# Tuning a minibinder against a Thiothrix DUF4388 protein

The target is a DUF4388 domain-containing protein from Thiothrix, possibly just one domain of it: MERHSSLTLAQILERLAVVLGHKQTGTFYIATDNNTSCRFGINAGKLTHCTHRRDQGAAALHSLLMTYGGSCSFSENQSIPFRADAAVDHQASLTLLGIQPIILPRAVVTPLPLPSASPSVIPPRPLGVNNRFYRGG

The starting design is a 68-residue minibinder: MEFYLVEFENSDLVKKLSRIAEDEGDNSPFFTFEYKGKYYGAFSSEPISKEQREKIYKKAIKKIEKQQ

The predicted pose of the binder on its target:
């Protein structure tokens, strides 16, 4: 039950805090309701990099805090490239974002795809109309 | 140009990322696409021009097919 409702920024940051608490490695993606993108690099529960739109590092953290929430996802064990100036200090980042790592019982999580309560036939069928996810060609 | 290919399970996130990349145009360091029912993103540390998107897309499809 998500898809149509945006998460608040606090809810997004809480999900990030869970990734940190479980010491995961990967990339945390945010698409904000302000139509901007933010990405965090995470290594073993430590924040390593942040970008937000054209901002890098600490500036990206500050500009993210000005947004109104959106959607997020975590891609475990998938790294993407960051600029060198996207590097952040983990503890300073936690302080700035106002979060602390959170450990949750694993069985609590169901934002993952649920078994079939929703039939997959609902998604729009006309894939032949310009691939809306690819516009360059 | 160096890029990293990422598969996403969350289609709502990918749709929003696709709109963001479209709006940023040549300034976007990523773009998204759907291929054979799966959602992907191609990411760089530097902006990806619209011309580069087509080249990267072809390489990405090649990588996806090779892993299948």
């Amino acid at each position: 039950m998500e898809r149509h409702s945006s998460l608040t920024l606090a809810q997004i940051l809480e999900r990030l805090a869970v990734v940190l608490g479980h010491k995961q490695t990967g990339t945390f993606y945010i698409a904000t309701d302000n139509n901007t993108s933010c990405r965090f690099g995470i290594n073993a529960g430590k924040l390593t990099h942040c970008t937000h739109r054209r901002d890098q590092g600490a500036a990206a953290l500050h500009s993210l805090l000005m947004t109104y929430g959106g959607s997020c996802s975590f891609s475990e064990n998938q790294s993407i490239p960051f600029r060198a100036d996207a590097a952040v200090d983990h503890q300073a980042s936690l302080t700035l974002l106002g979060i602390q790592p959170i450990i949750l019982p694993r069985a609590v999580v169901t934002p993952l795809p649920l078994p079939s309560a929703s039939p997959s036939v609902i998604p729009p069928r006309p894939l032949g109309v310009n691939n809306r996810f690819y516009r360059g060609g | 140009m160096e890029f990293y290919l990422v598969e996403f399970e969350n289609s709502d996130l990918v749709k929003k990322l696709s709109r963001i990349a479209e709006d940023e145009g040549d300034n976007s360091p990523f773009f998204t696409f759907e291929y054979k029912g799966k959602y992907y993103g191609a990411f760089s540390s530097e902006p990806i021009s619209k011309e580069q998107r087509e080249k990267i897309y072809k390489k990405a499809i090649k990588k996806i097919e090779k892993q299948q």

The site spans target strands carrying Y29, A31, S37, R39 and S71 to S73, plus a loop that includes Q78 to R83. The binder's first helix lies against those strands, while its own strands and a loop reach toward target Y29 and the target loop.

All structures and binding effects here come from computation, with no laboratory measurement. Each step alters the working design, the best one so far.

## The first helix and the strands beside it

Problem: Binder F30, in the second strand, rests against target S37, while E54 in the second helix has no stable contact. What does F30V/E54Q do?

Solution: Computed binding goes down sharply. V30 loses S37, Q54 stays unengaged, and the binder's K16 hydrogen bond to target S71 and E46 salt bridge to target R83 disappear. Valine is probably too short, though the two changes are not separated.

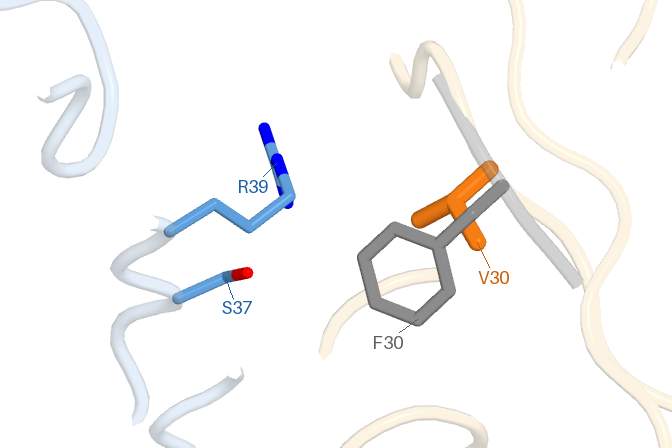
F30V near target S37 and R39, with the old side chain gray, the new one orange and target residues blue. Dashes in these pictures mark polar contacts in a single prediction; the discussion ignores those that don't recur across predictions.

Problem: Binder L13, in the first helix, nestles against target A31, S71, C72 and S73. How does L13E fare?

Solution: The predicted effect is strongly negative, and no reliable pose emerges. Burying a charge against these small, neutral residues is probably costly.

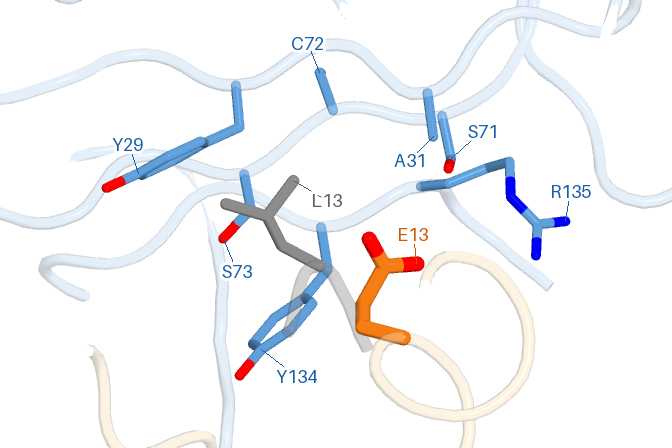
L13E with target Y29, A31 and S71 to S73.

Problem: Further along that helix, binder E24 grazes target R53. What follows from E24Y?

Solution: Predicted affinity holds about level. In a shifted pose, Y24 leans on R53 and hydrogen bonds to the target's S37 backbone, so extra contacts need not bring a gain.

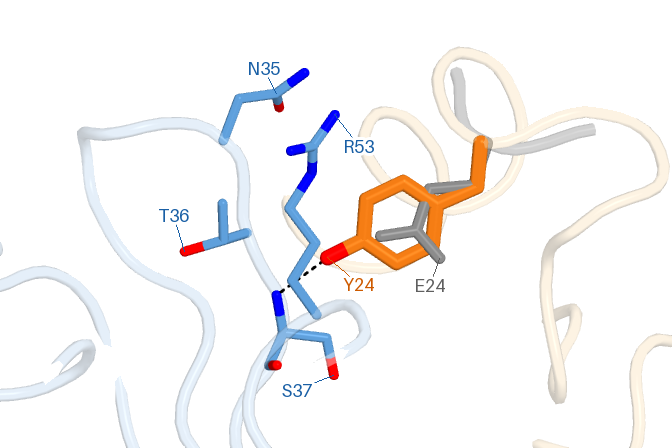
E24Y with target N35, T36, S37 and R53.

Problem: In the binder's second strand, F30 meets target S37 and E34 has no lasting partner. What about F30W/E34M?

Solution: The pair is predicted to diminish binding greatly. W30 keeps S37 and M34 brushes target R132 and Y134, but the pose moves and the salt bridge to target R83 breaks. Tryptophan may be too bulky, although M34 could contribute.

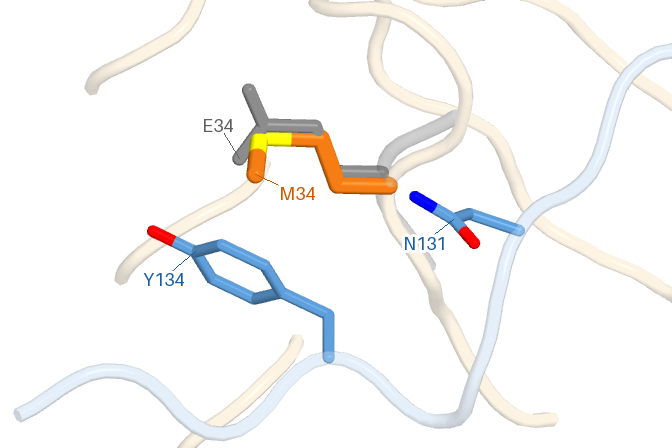
E34M near target N131 and Y134, with the old binder overlaid on the new pose.

Problem: Binder E7, in the first strand, only skims target S75 and Q78. Does E7F matter?

Solution: Computed binding hardly moves. F7 skims the same residues, suggesting a peripheral position.

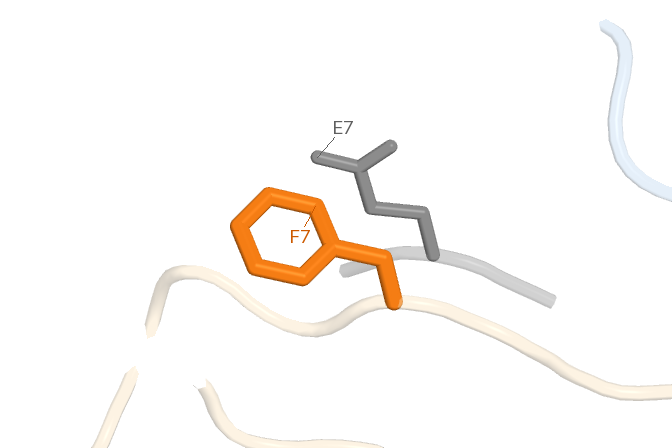
E7F, with no target residue near enough to draw.

Problem: Binder L13 covers the patch around target A31, and third-strand F43 touches target Y29, R39 and I80. What happens with L13G/F43I?

Solution: Predicted affinity decreases steeply, leaving no dependable pose. Both changes remove hydrophobic surface, and glycine can loosen a helix, so either may be responsible.

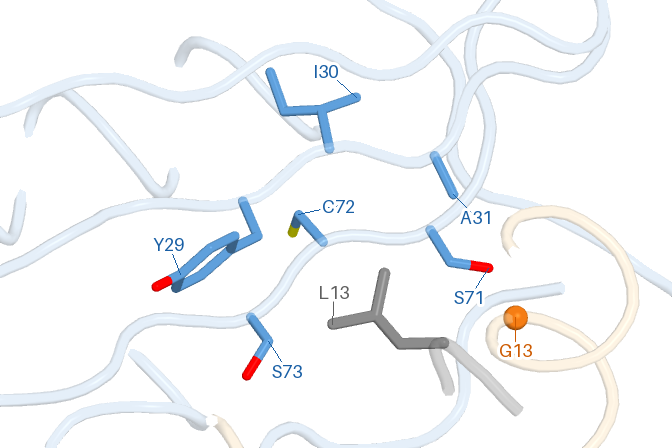
L13G with target Y29 to A31 and S71 to S73.

Problem: Binder Y39, in the third strand, makes no consistent target contact. What does Y39F bring?

Solution: It is predicted to be harmless. The pose shifts, but F39 also finds no partner, so the hydroxyl seems dispensable.

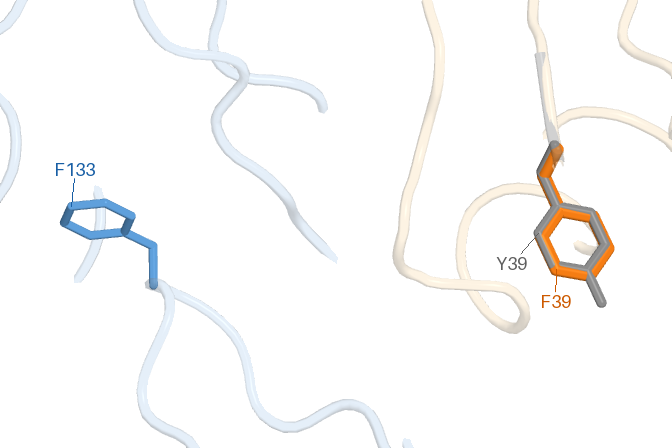
Y39F with target F133.

Problem: F30Y adds a hydroxyl to the binder ring lying on target S37. How does binding respond?

Solution: The predicted effect is neutral. Y30 retains S37 as the pose adjusts. Alongside the valine and tryptophan steps, this suggests a single aromatic ring suits the space. The starting sequence remains the working design.

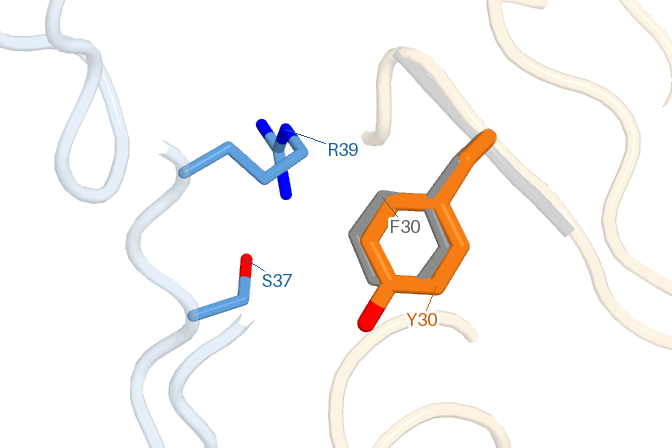
F30Y near target S37 and R39, with the old binder overlaid on the new pose.

## Along the target's I80 loop

Problem: Binder V6, in the first strand, touches target Y29, and loop residue S45 sits against target P81, F82 and R83. What does V6L/S45W do?

Solution: Computed binding goes down a long way. L6 adds target Q78 and I80, but W45 keeps only P81, and the polar links to target S71 and R83 vanish. Tryptophan plausibly crowds the loop, though leucine may share the blame.

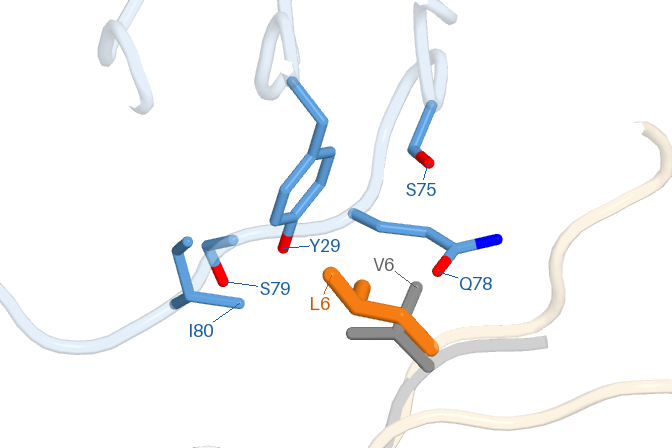
V6L with target Y29, S75 and Q78 to I80.

Problem: Binder F43 spans target Y29, R39 and I80. How does F43L fare alone?

Solution: It is predicted to be very harmful. L43 keeps Y29 and R39 but loses I80, and the pose shifts. Reaching I80 appears to be part of this position's job.

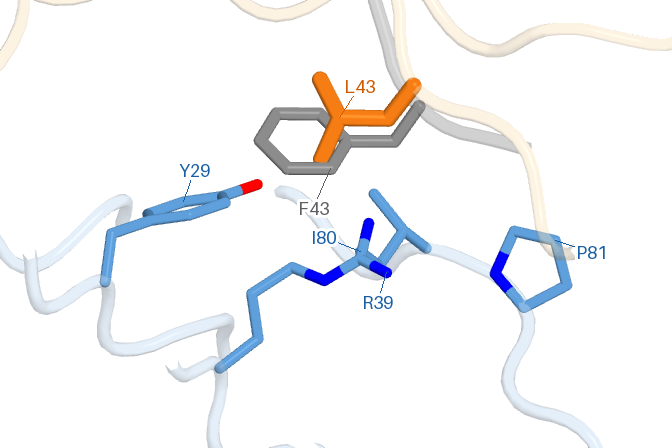
F43L with target Y29, R39, I80 and P81.

Problem: Binder loop residue S44 grazes target P81, while second-helix Y57 has no stable contact. What about S44V/Y57F?

Solution: Predicted affinity decreases. Neither residue gains a partner, and binder S45 loses target F82. Branched valine might distort the loop, but its effect is not isolated.

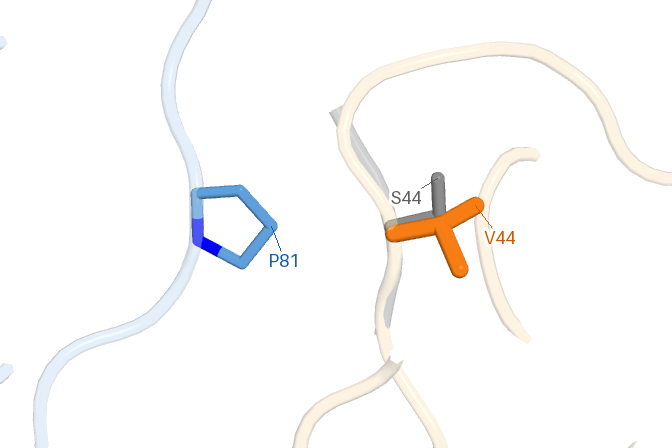
S44V near target P81, with the old binder overlaid on the new pose.

Problem: Binder E24 and S44 lightly touch target R53 and P81, respectively. What comes of E24D/S44D?

Solution: Computed binding stays much the same. D24 loses R53 and D44 still brushes P81, so neither contact seems important. The working design is still unchanged.

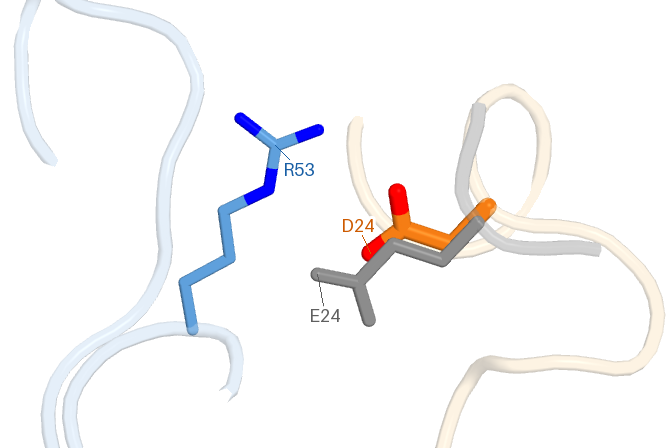
E24D with target R53.

## Either side of target Y29

Problem: Binder L13 sits on target A31 and S71 to S73, and F43 on target Y29, R39 and I80. What does L13F/F43S do?

Solution: The predicted effect is negative. F13 adds Y29, while S43 hydrogen bonds to R39 and touches I80 but gives up Y29. Losing the large hydrophobic side chain at 43 is the likely cost.

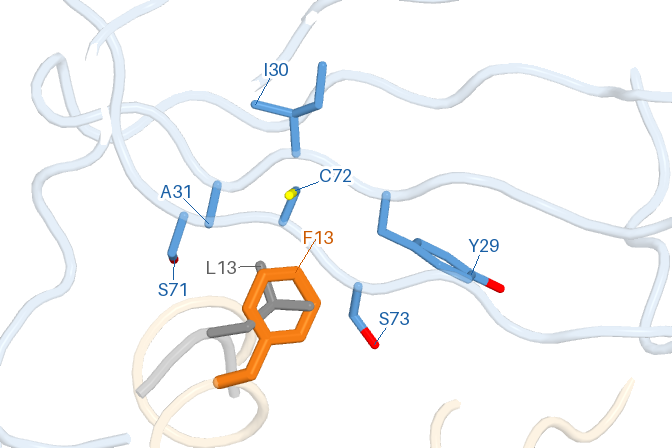
L13F with target Y29 to A31 and S71 to S73.

Problem: L13F/S45A pairs the same helix change with one at the binder serine facing target P81, F82 and R83. What is the result?

Solution: Computed binding goes up, and this becomes the working design. F13 adds target Y29 and I30 to leucine's contacts, although binder L17 leaves target A31. A45 keeps all three loop partners, and binder E46 now also rests against R83. The ring probably covers the strands more fully, but alanine may deserve credit too.

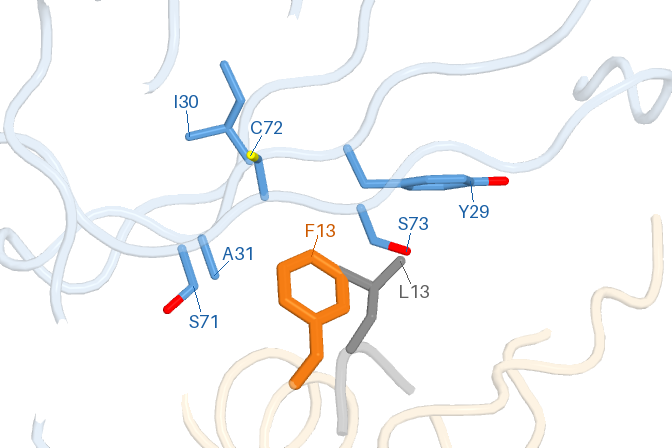
L13F beside target Y29, I30, A31, S71, C72 and S73.

Problem: Binder K16, in the first helix, touches target A31 and hydrogen bonds to S71, while binder F43 spans target Y29, R39 and I80. How does K16Y/F43W fare?

Solution: Predicted affinity decreases sharply, and the pair is dropped. Y16 keeps both neighbors without the hydrogen bond, and W43 loses R39. As the pose shifts, binder Y4 and A45 shed contacts with the target loop. Added bulk, the missing bond or both could explain it.

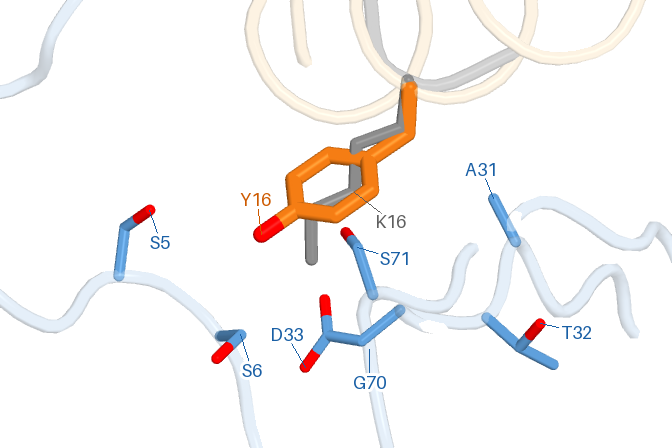
K16Y with target residues including S6, A31, D33 and S71.

## Around target I80 and R39

Problem: Binder Y4, in the first strand, lies along target Q78, S79 and I80. What does Y4E do?

Solution: It is predicted to boost binding and joins the working design. E4 touches only I80, while binder V6 picks up Q78. These contacts do not clearly explain the gain.

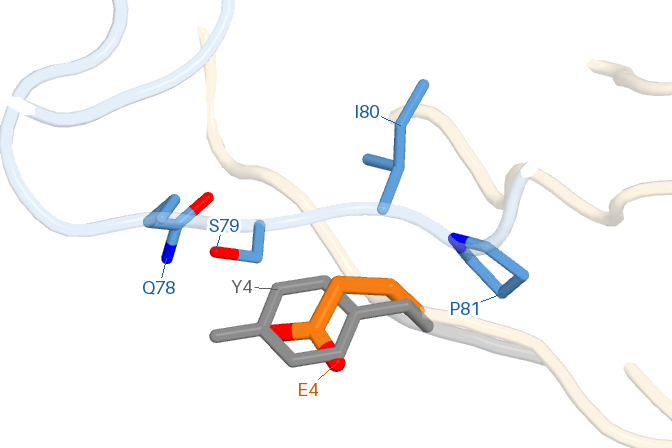
Y4E with target Q78 to P81.

Problem: Binder loop residue P29 just reaches target R39. What happens with P29G?

Solution: Predicted affinity is essentially unchanged, so proline stays. G29 has no lasting contact, and in the shifted pose binder N27 hydrogen bonds to target R54. Proline's light touch appears to matter little.

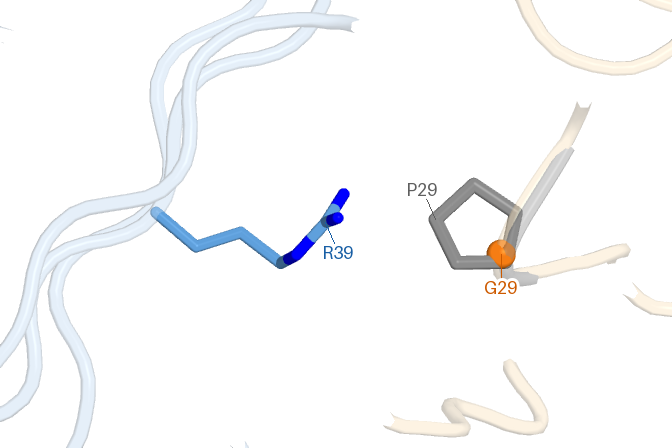
P29G with target R39.

Problem: F43M puts a flexible chain where the binder's ring meets target Y29, R39 and I80. How does it compare?

Solution: The change is predicted to be harmless, but is not carried forward. M43 holds Y29 and I80 and releases R39, which hydrogen bonds to the binder's S44 backbone. Methionine seems to bridge Y29 and I80, as leucine and serine do not, without tryptophan's bulk.

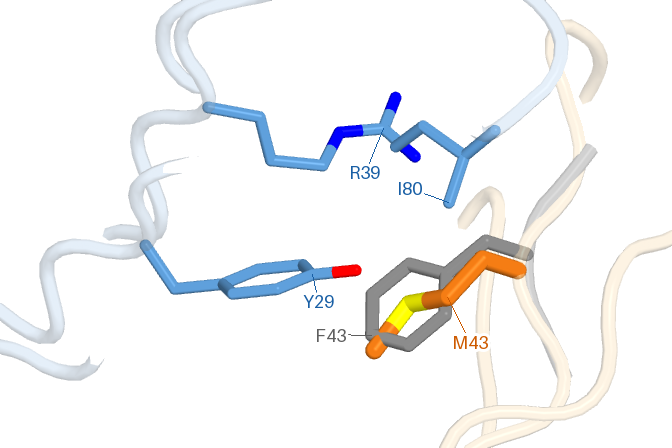
F43M with target Y29, R39 and I80.

## The whole interface

The best design carries Y4E/L13F/S45A, with a confidently modelled interface and far better predicted binding than the start: MEFELVEFENSDFVKKLSRIAEDEGDNSPFFTFEYKGKYYGAFSAEPISKEQREKIYKKAIKKIEKQQ

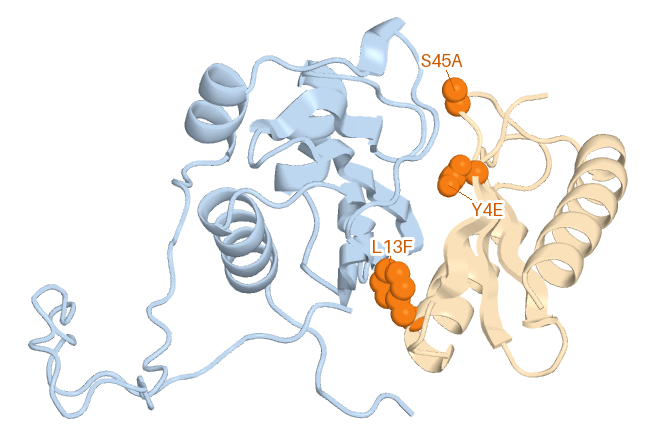
The final complex, with the target pale blue, the binder pale orange and side chains that differ from the start as orange spheres.

The predictions favor two hydrophobic anchors on the binder. Position 13 covers target Y29 to A31 and S71 to S73, and does best as phenylalanine, in company with A45. Position 43 needs to bridge target Y29 and I80, as phenylalanine or methionine does.

Around them, the favored binder has a single aromatic ring at 30, glutamate at 4 and a small residue at 45. It keeps K16 bonded to target S71 and E46 paired with target R83. Binder V6, F8 and I20 supply further packing, while positions 7, 24, 29 and 39 tolerate the changes tried.

The predictions argue against glutamate at 13 and leucine at 43. On the less certain evidence of paired changes, they also discourage glycine at 13, tyrosine at 16, serine or isoleucine at 43, valine at 30 or 44, and tryptophan at 30, 43 or 45.